Biochemist: A helical tyrosine stands out at this site, with several binder side chains gathered around it. The target is a nucleotidyltransferase substrate binding protein from an Alphaproteobacteria bacterium, and the binder is a nanobody.

Target sequence: MSERWKQRFENFEKAYSVLADALYADFSDLSDLEKMGCIQAFEITFELSWKVMKDYLIYSGVKLIEITPRKVIQEAMAAGLIQDGDMWLNMLKNRNLTSHTYDESHILSGVEMIETDYLPHISALYEYLKGQNDG

Starting nanobody: QVKLEESGGGLVQAGGSLRLSCAASGSVSSIRVMGWFRQAPGKEREFVADIIVFPGITYYADSVKGRFTIYRDNYKNTVYLQMNSLKPEDTAVYYCNARLFSRRLQYWGQGTQVTVSS

Computed backbone of the complex, before any changes:
């Protein structure tokens, strides 16, 4: 039996895996195109992360009156699905890192921010949902 | 801080098998990649295998691909290296490594000796 959130989780897991694989390479060896690919992989992974939160909260019986990324993140925090809701809202604010004119230093700092500031939170969500999916 | 403790090294004949273990303790939540490197006498330390903590994607040096398998026990924060079809060229001190992707934060174990006799 496949619940809606588990179908969404499969897509989130695939996107998270692409991001993790892209970040595995030594940053000093990545071309600018590869760095932009890491940023795009993050943006896709983030979109799927709040959507899987939405589907999981609905599955868990939470009534979502307003379905926006911001409201979903707030309800996920209240339900204990995520920690540090302020960081998740920061990710939401910064999710479109590819809309800028090319600037090598901006691209590099974007990749570094993803690894240091954002990925720990996405990883925690992944680990929790993986445990729920397997159980 | 993270502490890494290796075990499972030893002496084995060519064609044999060994399983190395690396137990991580401390502030392990910051670690994204765990893996194994090895250093033969007089040589540079070289990459053997890595695993991304989640979702468990693995990478291998060409010289060990198909013979070695890395895997992880999430609940024990332990990474294993199953080494099959061992060759004398595999003789080295094997070091466990744990790090961020960027390698800005990186930890090493003390090493475990693997000796493969002809």
């Amino acid at each position: 039996m496949s619940e809606r959130w588990k179908q969404r989780f499969e897509n989130f897991e695939k996107a998270y895996s692409v991001l993790a694989d892209a970040l595995y390479a030594d940053f000093s060896d990545l071309s600018d195109l590869e760095k932009m690919g890491c940023i795009q992989a993050f943006e896709i992974t983030f979109e799927l992360s709040w959507k899987v939160m939405k589907d999981y909260l609905i599955y868990s019986g939470v009534k979502l009156i307003e379905i926006t990324p911001r409201k979903v993140i707030q309800e996920a925090m209240a339900a204990g699905l995520i920690q540090d809701g302020d960081m998740w809202l920061n990710m939401l604010k910064n999710r479109n890192l590819t809309s800028h004119t090319y600037d090598e230093s901006h691209i590099l700092s974007g990749v570094e921010m993803i690894e240091t500031d954002y990925l720990p939170h996405i990883s925690a969500l992944y680990e929790y949902l993986k445990g729920q999916n397997d159980g | 801080q993270v502490k890494l403790e290796e075990s499972g090294g030893g002496l084995v004949q060519a064609g044999g098998s060994l399983r190395l273990s690396c137990a991580a303790s401390g502030s392990v939540s910051s670690i994204r990649v765990m893996g194994w490197f090895r250093q033969a006498p007089g040589k540079e330390r070289e990459f053997v295998a890595d695993i991304i903590v989640f979702p468990g994607i693995t990478y291998y040096a060409d010289s060990v691909k198909g013979r070695f398998t890395i895997y992880r026990d999430n609940y024990k924060n332990t990474v294993y290296l199953q080494m099959n079809s061992l060759k004398p060229e595999d003789t080295a001190v094997y070091y466990c490594n744990a790090r961020l992707f960027s390698r800005r934060l990186q930890y090493w174990g003390q090493g475990t000796q693997v000796t493969v006799s002809s």

How do they meet?

Structural biologist: All the structures and binding effects here are computed, and none is measured. Numbering is sequential along each chain, with no antibody scheme. That tyrosine is target Tyr24, surrounded by the binder's Val33, Asp50, Ile52, Tyr59 and Phe101. CDR2 also covers target Tyr16, Ser17 and Tyr126, while CDR3 reaches target Glu115 and Leu119. Each mutant is made from and compared with the incumbent, the best design so far.

Biochemist: What does F54W/Y59L/S102G do?

Structural biologist: Predicted affinity falls sharply. Originally, binder Phe54 lies against target Tyr126 and Glu127, while binder Tyr59 and Ser102 hydrogen-bond to target Asp21 and Glu115, respectively. The mutant has no reliable placement, and no single replacement can be blamed.

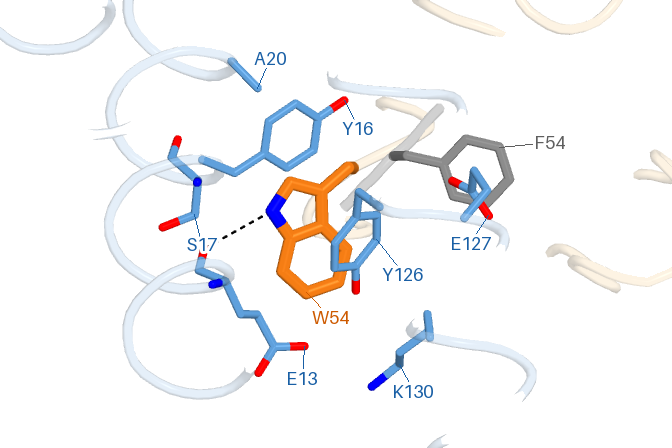
F54W near target Tyr16, Tyr126 and Glu127, with the old side chain gray, the new one orange and target residues blue. Each close-up shows one of several predicted models, with close polar atoms joined by dashes; the text counts only contacts that most of the models share.

Biochemist: And R99G, in CDR3?

Structural biologist: It is inferior by the score. Binder Arg99 only grazes target Tyr24, so contacts explain little. Glycine may loosen the loop, but the mutant's position is uncertain.

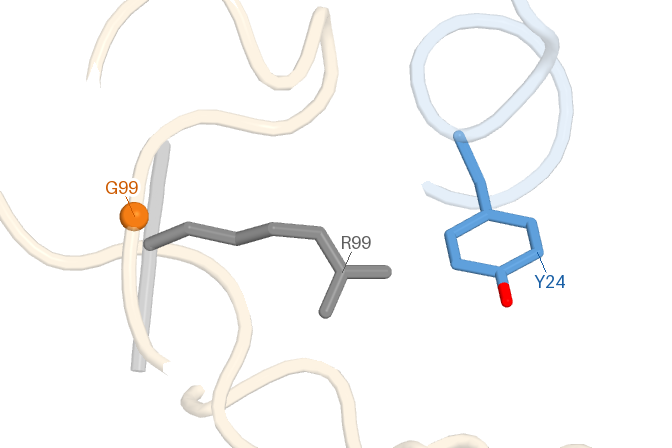
R99G beside target Tyr24.

Biochemist: What about L100Q next door?

Structural biologist: Predicted affinity is essentially unchanged, and the replacement is not kept. Leucine and glutamine both just brush target Glu115, which may be why polarity matters little here.

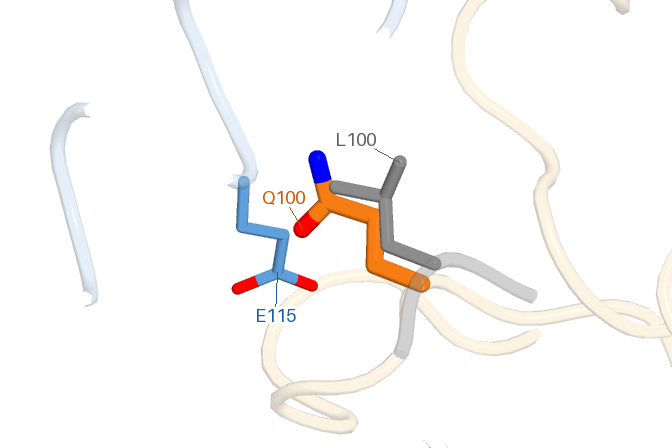
L100Q beside target Glu115.

Biochemist: How does D50I in CDR2 fare?

Structural biologist: By the score it is far inferior. Binder Asp50 rests against target Tyr24 and hydrogen-bonds to it. Isoleucine's side chain cannot accept that bond, a plausible reason why no convincing complex emerges.

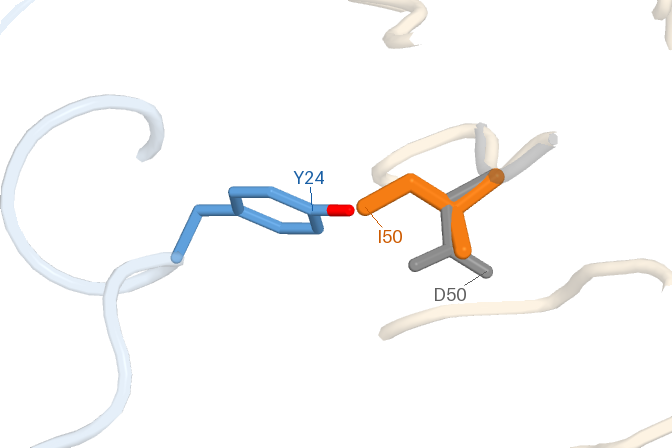
D50I overlaid on the earlier pose, with target Tyr24.

Biochemist: And I52F/P55E/Y59G, all in that loop?

Structural biologist: Predicted affinity falls steeply. Binder Ile52 and Tyr59 flank target Tyr24, and binder Pro55 nestles among target Tyr16, Ser17 and Tyr126. Added bulk, added charge or the missing ring could each hurt, and the new contacts are unresolved.

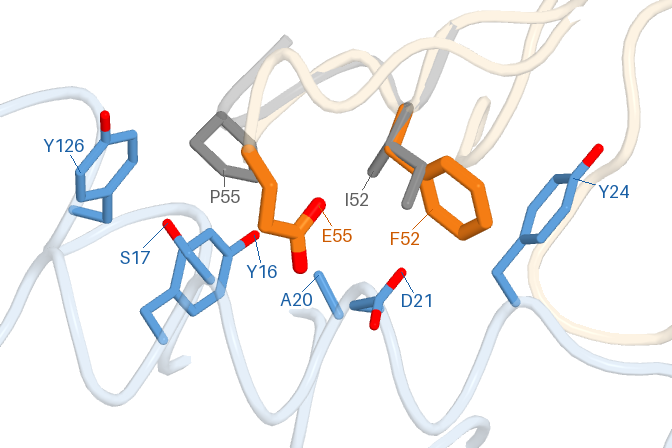
P55E and I52F on the earlier pose, near target Tyr16, Tyr24 and Tyr126.

Biochemist: What happens with F101G in CDR3?

Structural biologist: The score is about level, so the starting design stays. Binder Phe101 touches target Ala20, Leu23, Tyr24, Glu115 and Leu119, whereas glycine makes no lasting contact. Binder Val33 and Ser102 lose packing too. However, binder Arg32 gains a salt bridge to target Glu115 and a hydrogen bond to the backbone of target Leu23, which may compensate.

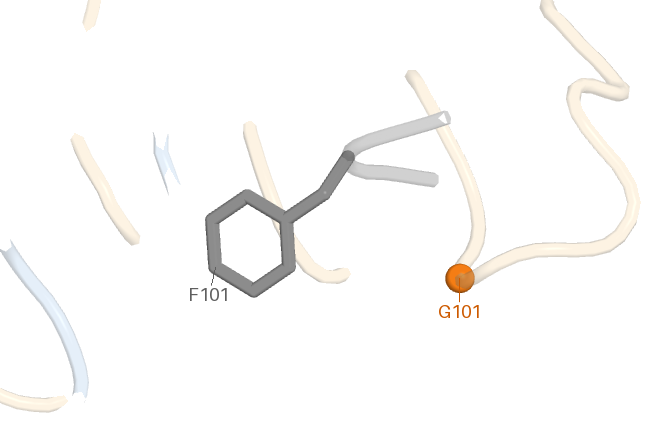
F101G, with the old binder laid onto the new pose.

Biochemist: What of R32F, in CDR1?

Structural biologist: Predicted affinity rises greatly, making this the incumbent. The arginine merely skims target Leu119, Pro120 and Ser123, but phenylalanine settles onto target Ala20, Leu23, Tyr24 and Leu119. That largely nonpolar patch probably suits a ring better than a charge. Binder Phe101 gives up most of the patch and now lies on target Leu119 and Pro120, while binder Arg103 gains a hydrogen bond to the backbone of target Leu23.

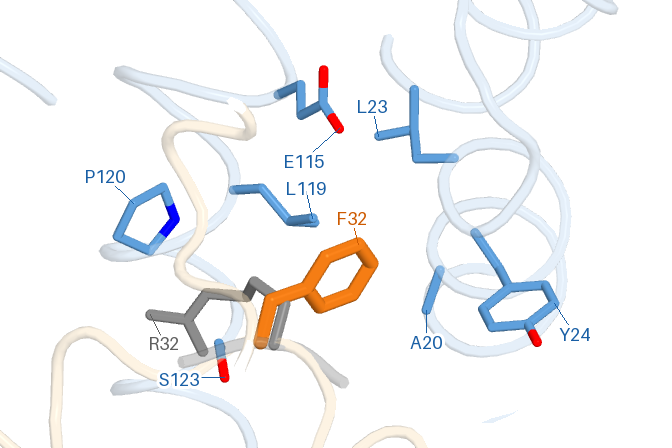
R32F among target Ala20, Leu23, Tyr24 and Leu119.

Biochemist: And F101Y on that background?

Structural biologist: It is far inferior by the score, with no dependable binding geometry. The added hydroxyl may be hard to accommodate near target Leu119 and Pro120 in this version of the loop.

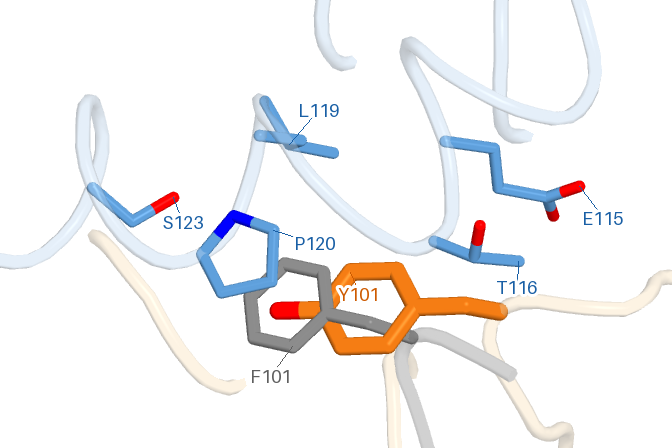
F101Y near target Leu119, Pro120 and Ser123.

Biochemist: What does Y59F do in CDR2?

Structural biologist: It brings a large fall in predicted affinity. Only the hydroxyl is removed, yet the binder can no longer be placed reliably. That suggests the hydrogen bond to target Asp21 matters, and a ring for target Tyr24 is not enough.

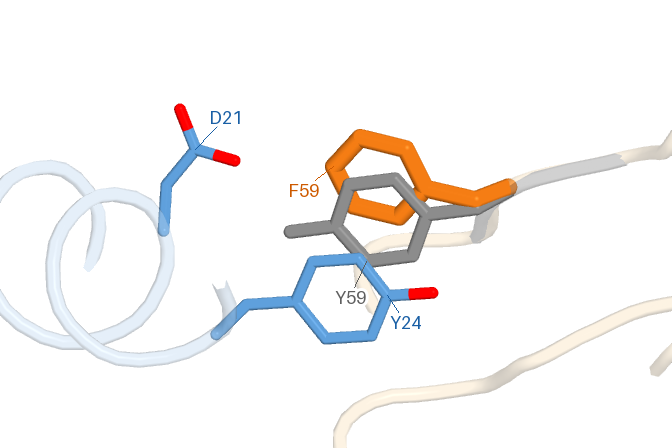
Y59F on the earlier pose, with target Asp21 and Tyr24.

Biochemist: How about F101Y/S102R/L105E in CDR3?

Structural biologist: This mutant is superior by the score and becomes the incumbent. Binder Tyr101 keeps the packing against target Leu119 and Pro120 and adds a hydrogen bond to target Ser123. Binder Arg102, like the serine, hardly reaches target Thr116, and position 105 makes no persistent contact before or after. Elsewhere, binder Phe54 gains packing on target Tyr16, and binder Arg99 bonds to the backbone of target Tyr24. Since F101Y alone is harmful, one or both companions may help arrange the loop for tyrosine, though their contacts don't show how.

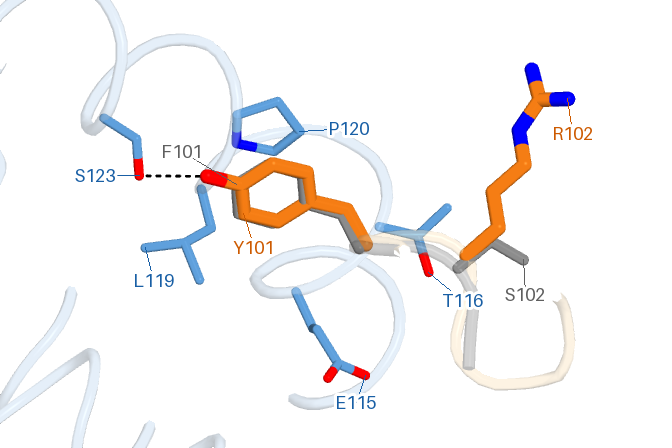
F101Y and S102R near target Thr116, Leu119, Pro120 and Ser123.

Biochemist: And P55V, in CDR2?

Structural biologist: Predicted affinity falls a long way, and the docking becomes uncertain. Valine is nonpolar too, so proline's fit against target Tyr16, Ser17 and Tyr126, or its restraint of the backbone, is probably what counts.

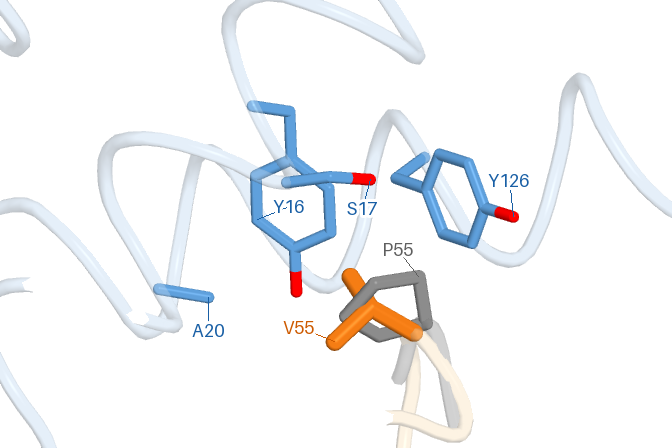
P55V on the earlier pose, with target Tyr16, Ser17 and Tyr126.

Biochemist: What does the reversal Y101F give?

Structural biologist: A far inferior design by the score, with no trustworthy pose. Phenylalanine cannot make the hydrogen bond to target Ser123. With binder Arg102 and Glu105 present, the hydroxyl appears valuable, so the preferred ring depends on the rest of CDR3.

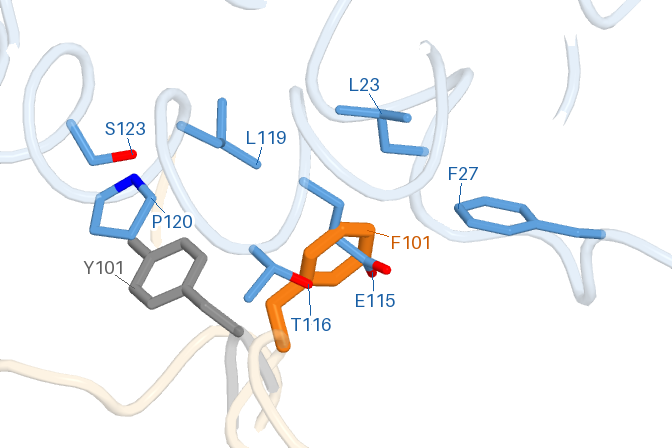
Y101F on the earlier pose, near target Leu119, Pro120 and Ser123.

Biochemist: And F54Y, in CDR2?

Structural biologist: Predicted affinity holds about steady, and the incumbent stays. Tyrosine keeps the backbone hydrogen bond to target Tyr16 and the packing on target Tyr16, Tyr126 and Glu127, adding a hydrogen bond to that glutamate. Meanwhile binder Arg103 loses its bonds to the target backbone at Leu23 and Ala25 and its packing on target Glu115, perhaps cancelling the gain.

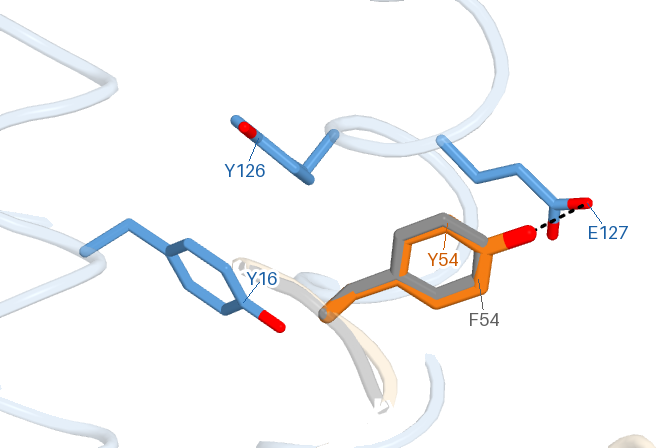
F54Y with target Tyr16, Tyr126 and Glu127.

Biochemist: What about F32P/I52F/R99I, across all three loops?

Structural biologist: The score puts it far below the incumbent. All three original residues touch target Tyr24, binder Phe32 and Ile52 by packing and binder Arg99 by bonding to its backbone. The mutant may dismantle that enclosure, but its structure is too uncertain to tell.

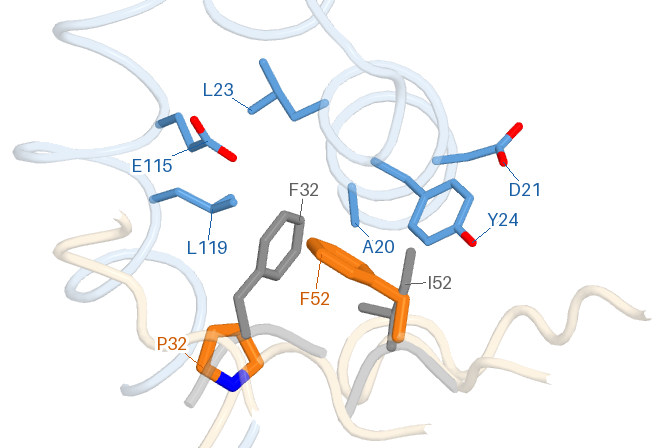
I52F and F32P on the earlier pose, near target Ala20, Leu23 and Tyr24.

Biochemist: How does Y59L fare alone?

Structural biologist: Predicted affinity falls heavily, leaving no clear binding mode. Leucine offers neither a hydroxyl for target Asp21 nor an aromatic ring for target Tyr24, in keeping with the Y59F result.

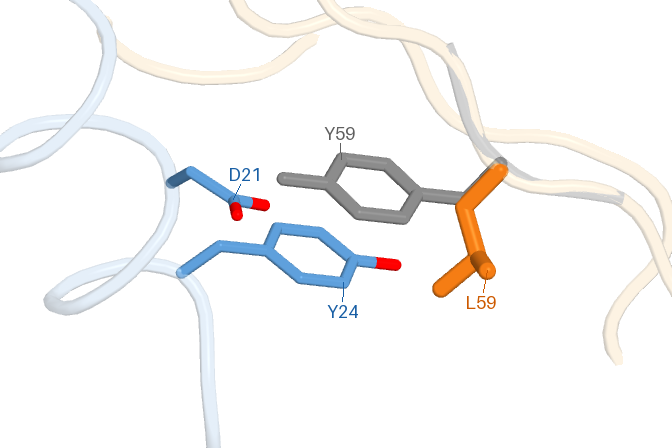
Y59L on the earlier pose, beside target Asp21 and Tyr24.

Biochemist: And P55I/Y101V/R103T?

Structural biologist: It is greatly inferior by the score. Besides the proline and tyrosine, it removes binder Arg103, which forms a salt bridge with target Glu115, leans on target Phe27 and bonds to the target backbone at Leu23 and Ala25. Threonine is uncharged and probably too short for that, but the new contacts are unknown and the three effects cannot be separated.

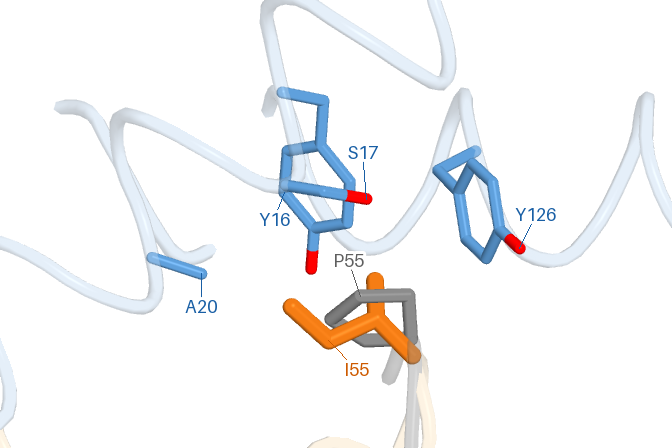
P55I on the earlier pose, near target Tyr16, Ser17 and Tyr126.

Biochemist: What comes of D50V/F54H/P55S?

Structural biologist: A steep fall in predicted affinity, with no settled placement. Valine cannot keep the hydrogen bond to target Tyr24, while histidine and serine offer less nonpolar surface to target Tyr16 and Tyr126. Any of these could contribute.

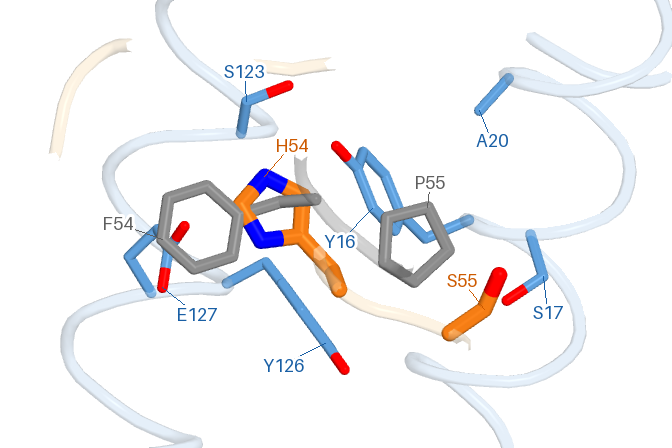
F54H and P55S near target Tyr16, Tyr126 and Glu127.

Biochemist: And F32S/P55M/Y101R?

Structural biologist: That mutant is far inferior by the score and cannot be positioned with confidence. It loses both binder rings that lie on target Leu119, along with the CDR2 proline, so several parts of the interface probably suffer together.

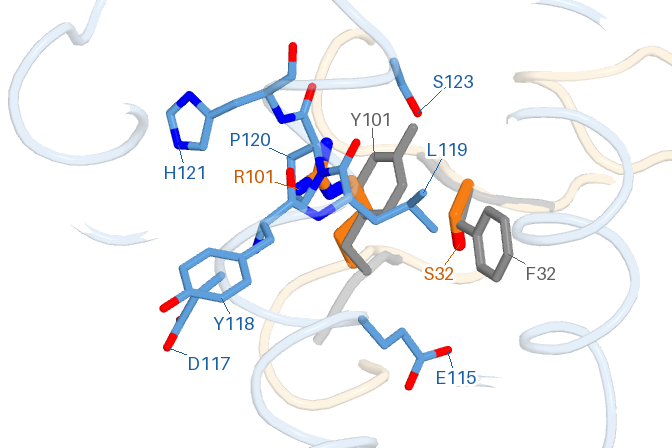
Y101R and F32S on the earlier pose, near target Glu115, Leu119, Pro120 and Ser123.

Biochemist: Which design is best overall?

Structural biologist: The one carrying R32F/F101Y/S102R/L105E, with a confidently modelled interface and predicted affinity far above the start.

Its sequence: QVKLEESGGGLVQAGGSLRLSCAASGSVSSIFVMGWFRQAPGKEREFVADIIVFPGITYYADSVKGRFTIYRDNYKNTVYLQMNSLKPEDTAVYYCNARLYRRREQYWGQGTQVTVSS

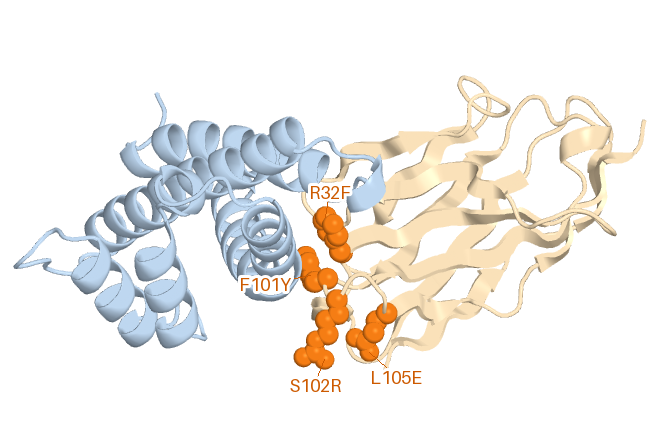
The final complex, with the target pale blue, the binder pale orange and side chains that differ from the start as orange spheres.

Biochemist: So what does this target want from a binder?

Structural biologist: The predictions favor enclosing target Tyr24 with nonpolar side chains at binder positions 32, 33 and 52, with phenylalanine at 32 the clearest gain. Beside them, they favor specific polar partners: binder Asp50 for target Tyr24 and binder Tyr59 for target Asp21. Against target Tyr16 and Tyr126, they favor binder Pro55 and either phenylalanine or tyrosine at 54.

In CDR3, the preferred model has binder Arg99 and Arg103 reaching the target backbone, the latter also pairing with target Glu115. Binder Tyr101 covers target Leu119 and Pro120 and bonds to target Ser123, but it is favored alongside S102R/L105E and disfavored alone.

The predictions argue against trading the hydrogen-bonding groups at binder positions 50 and 59 for purely nonpolar ones, replacing Pro55, putting glycine at 99, or choosing the ring at 101 without regard to the rest of its loop.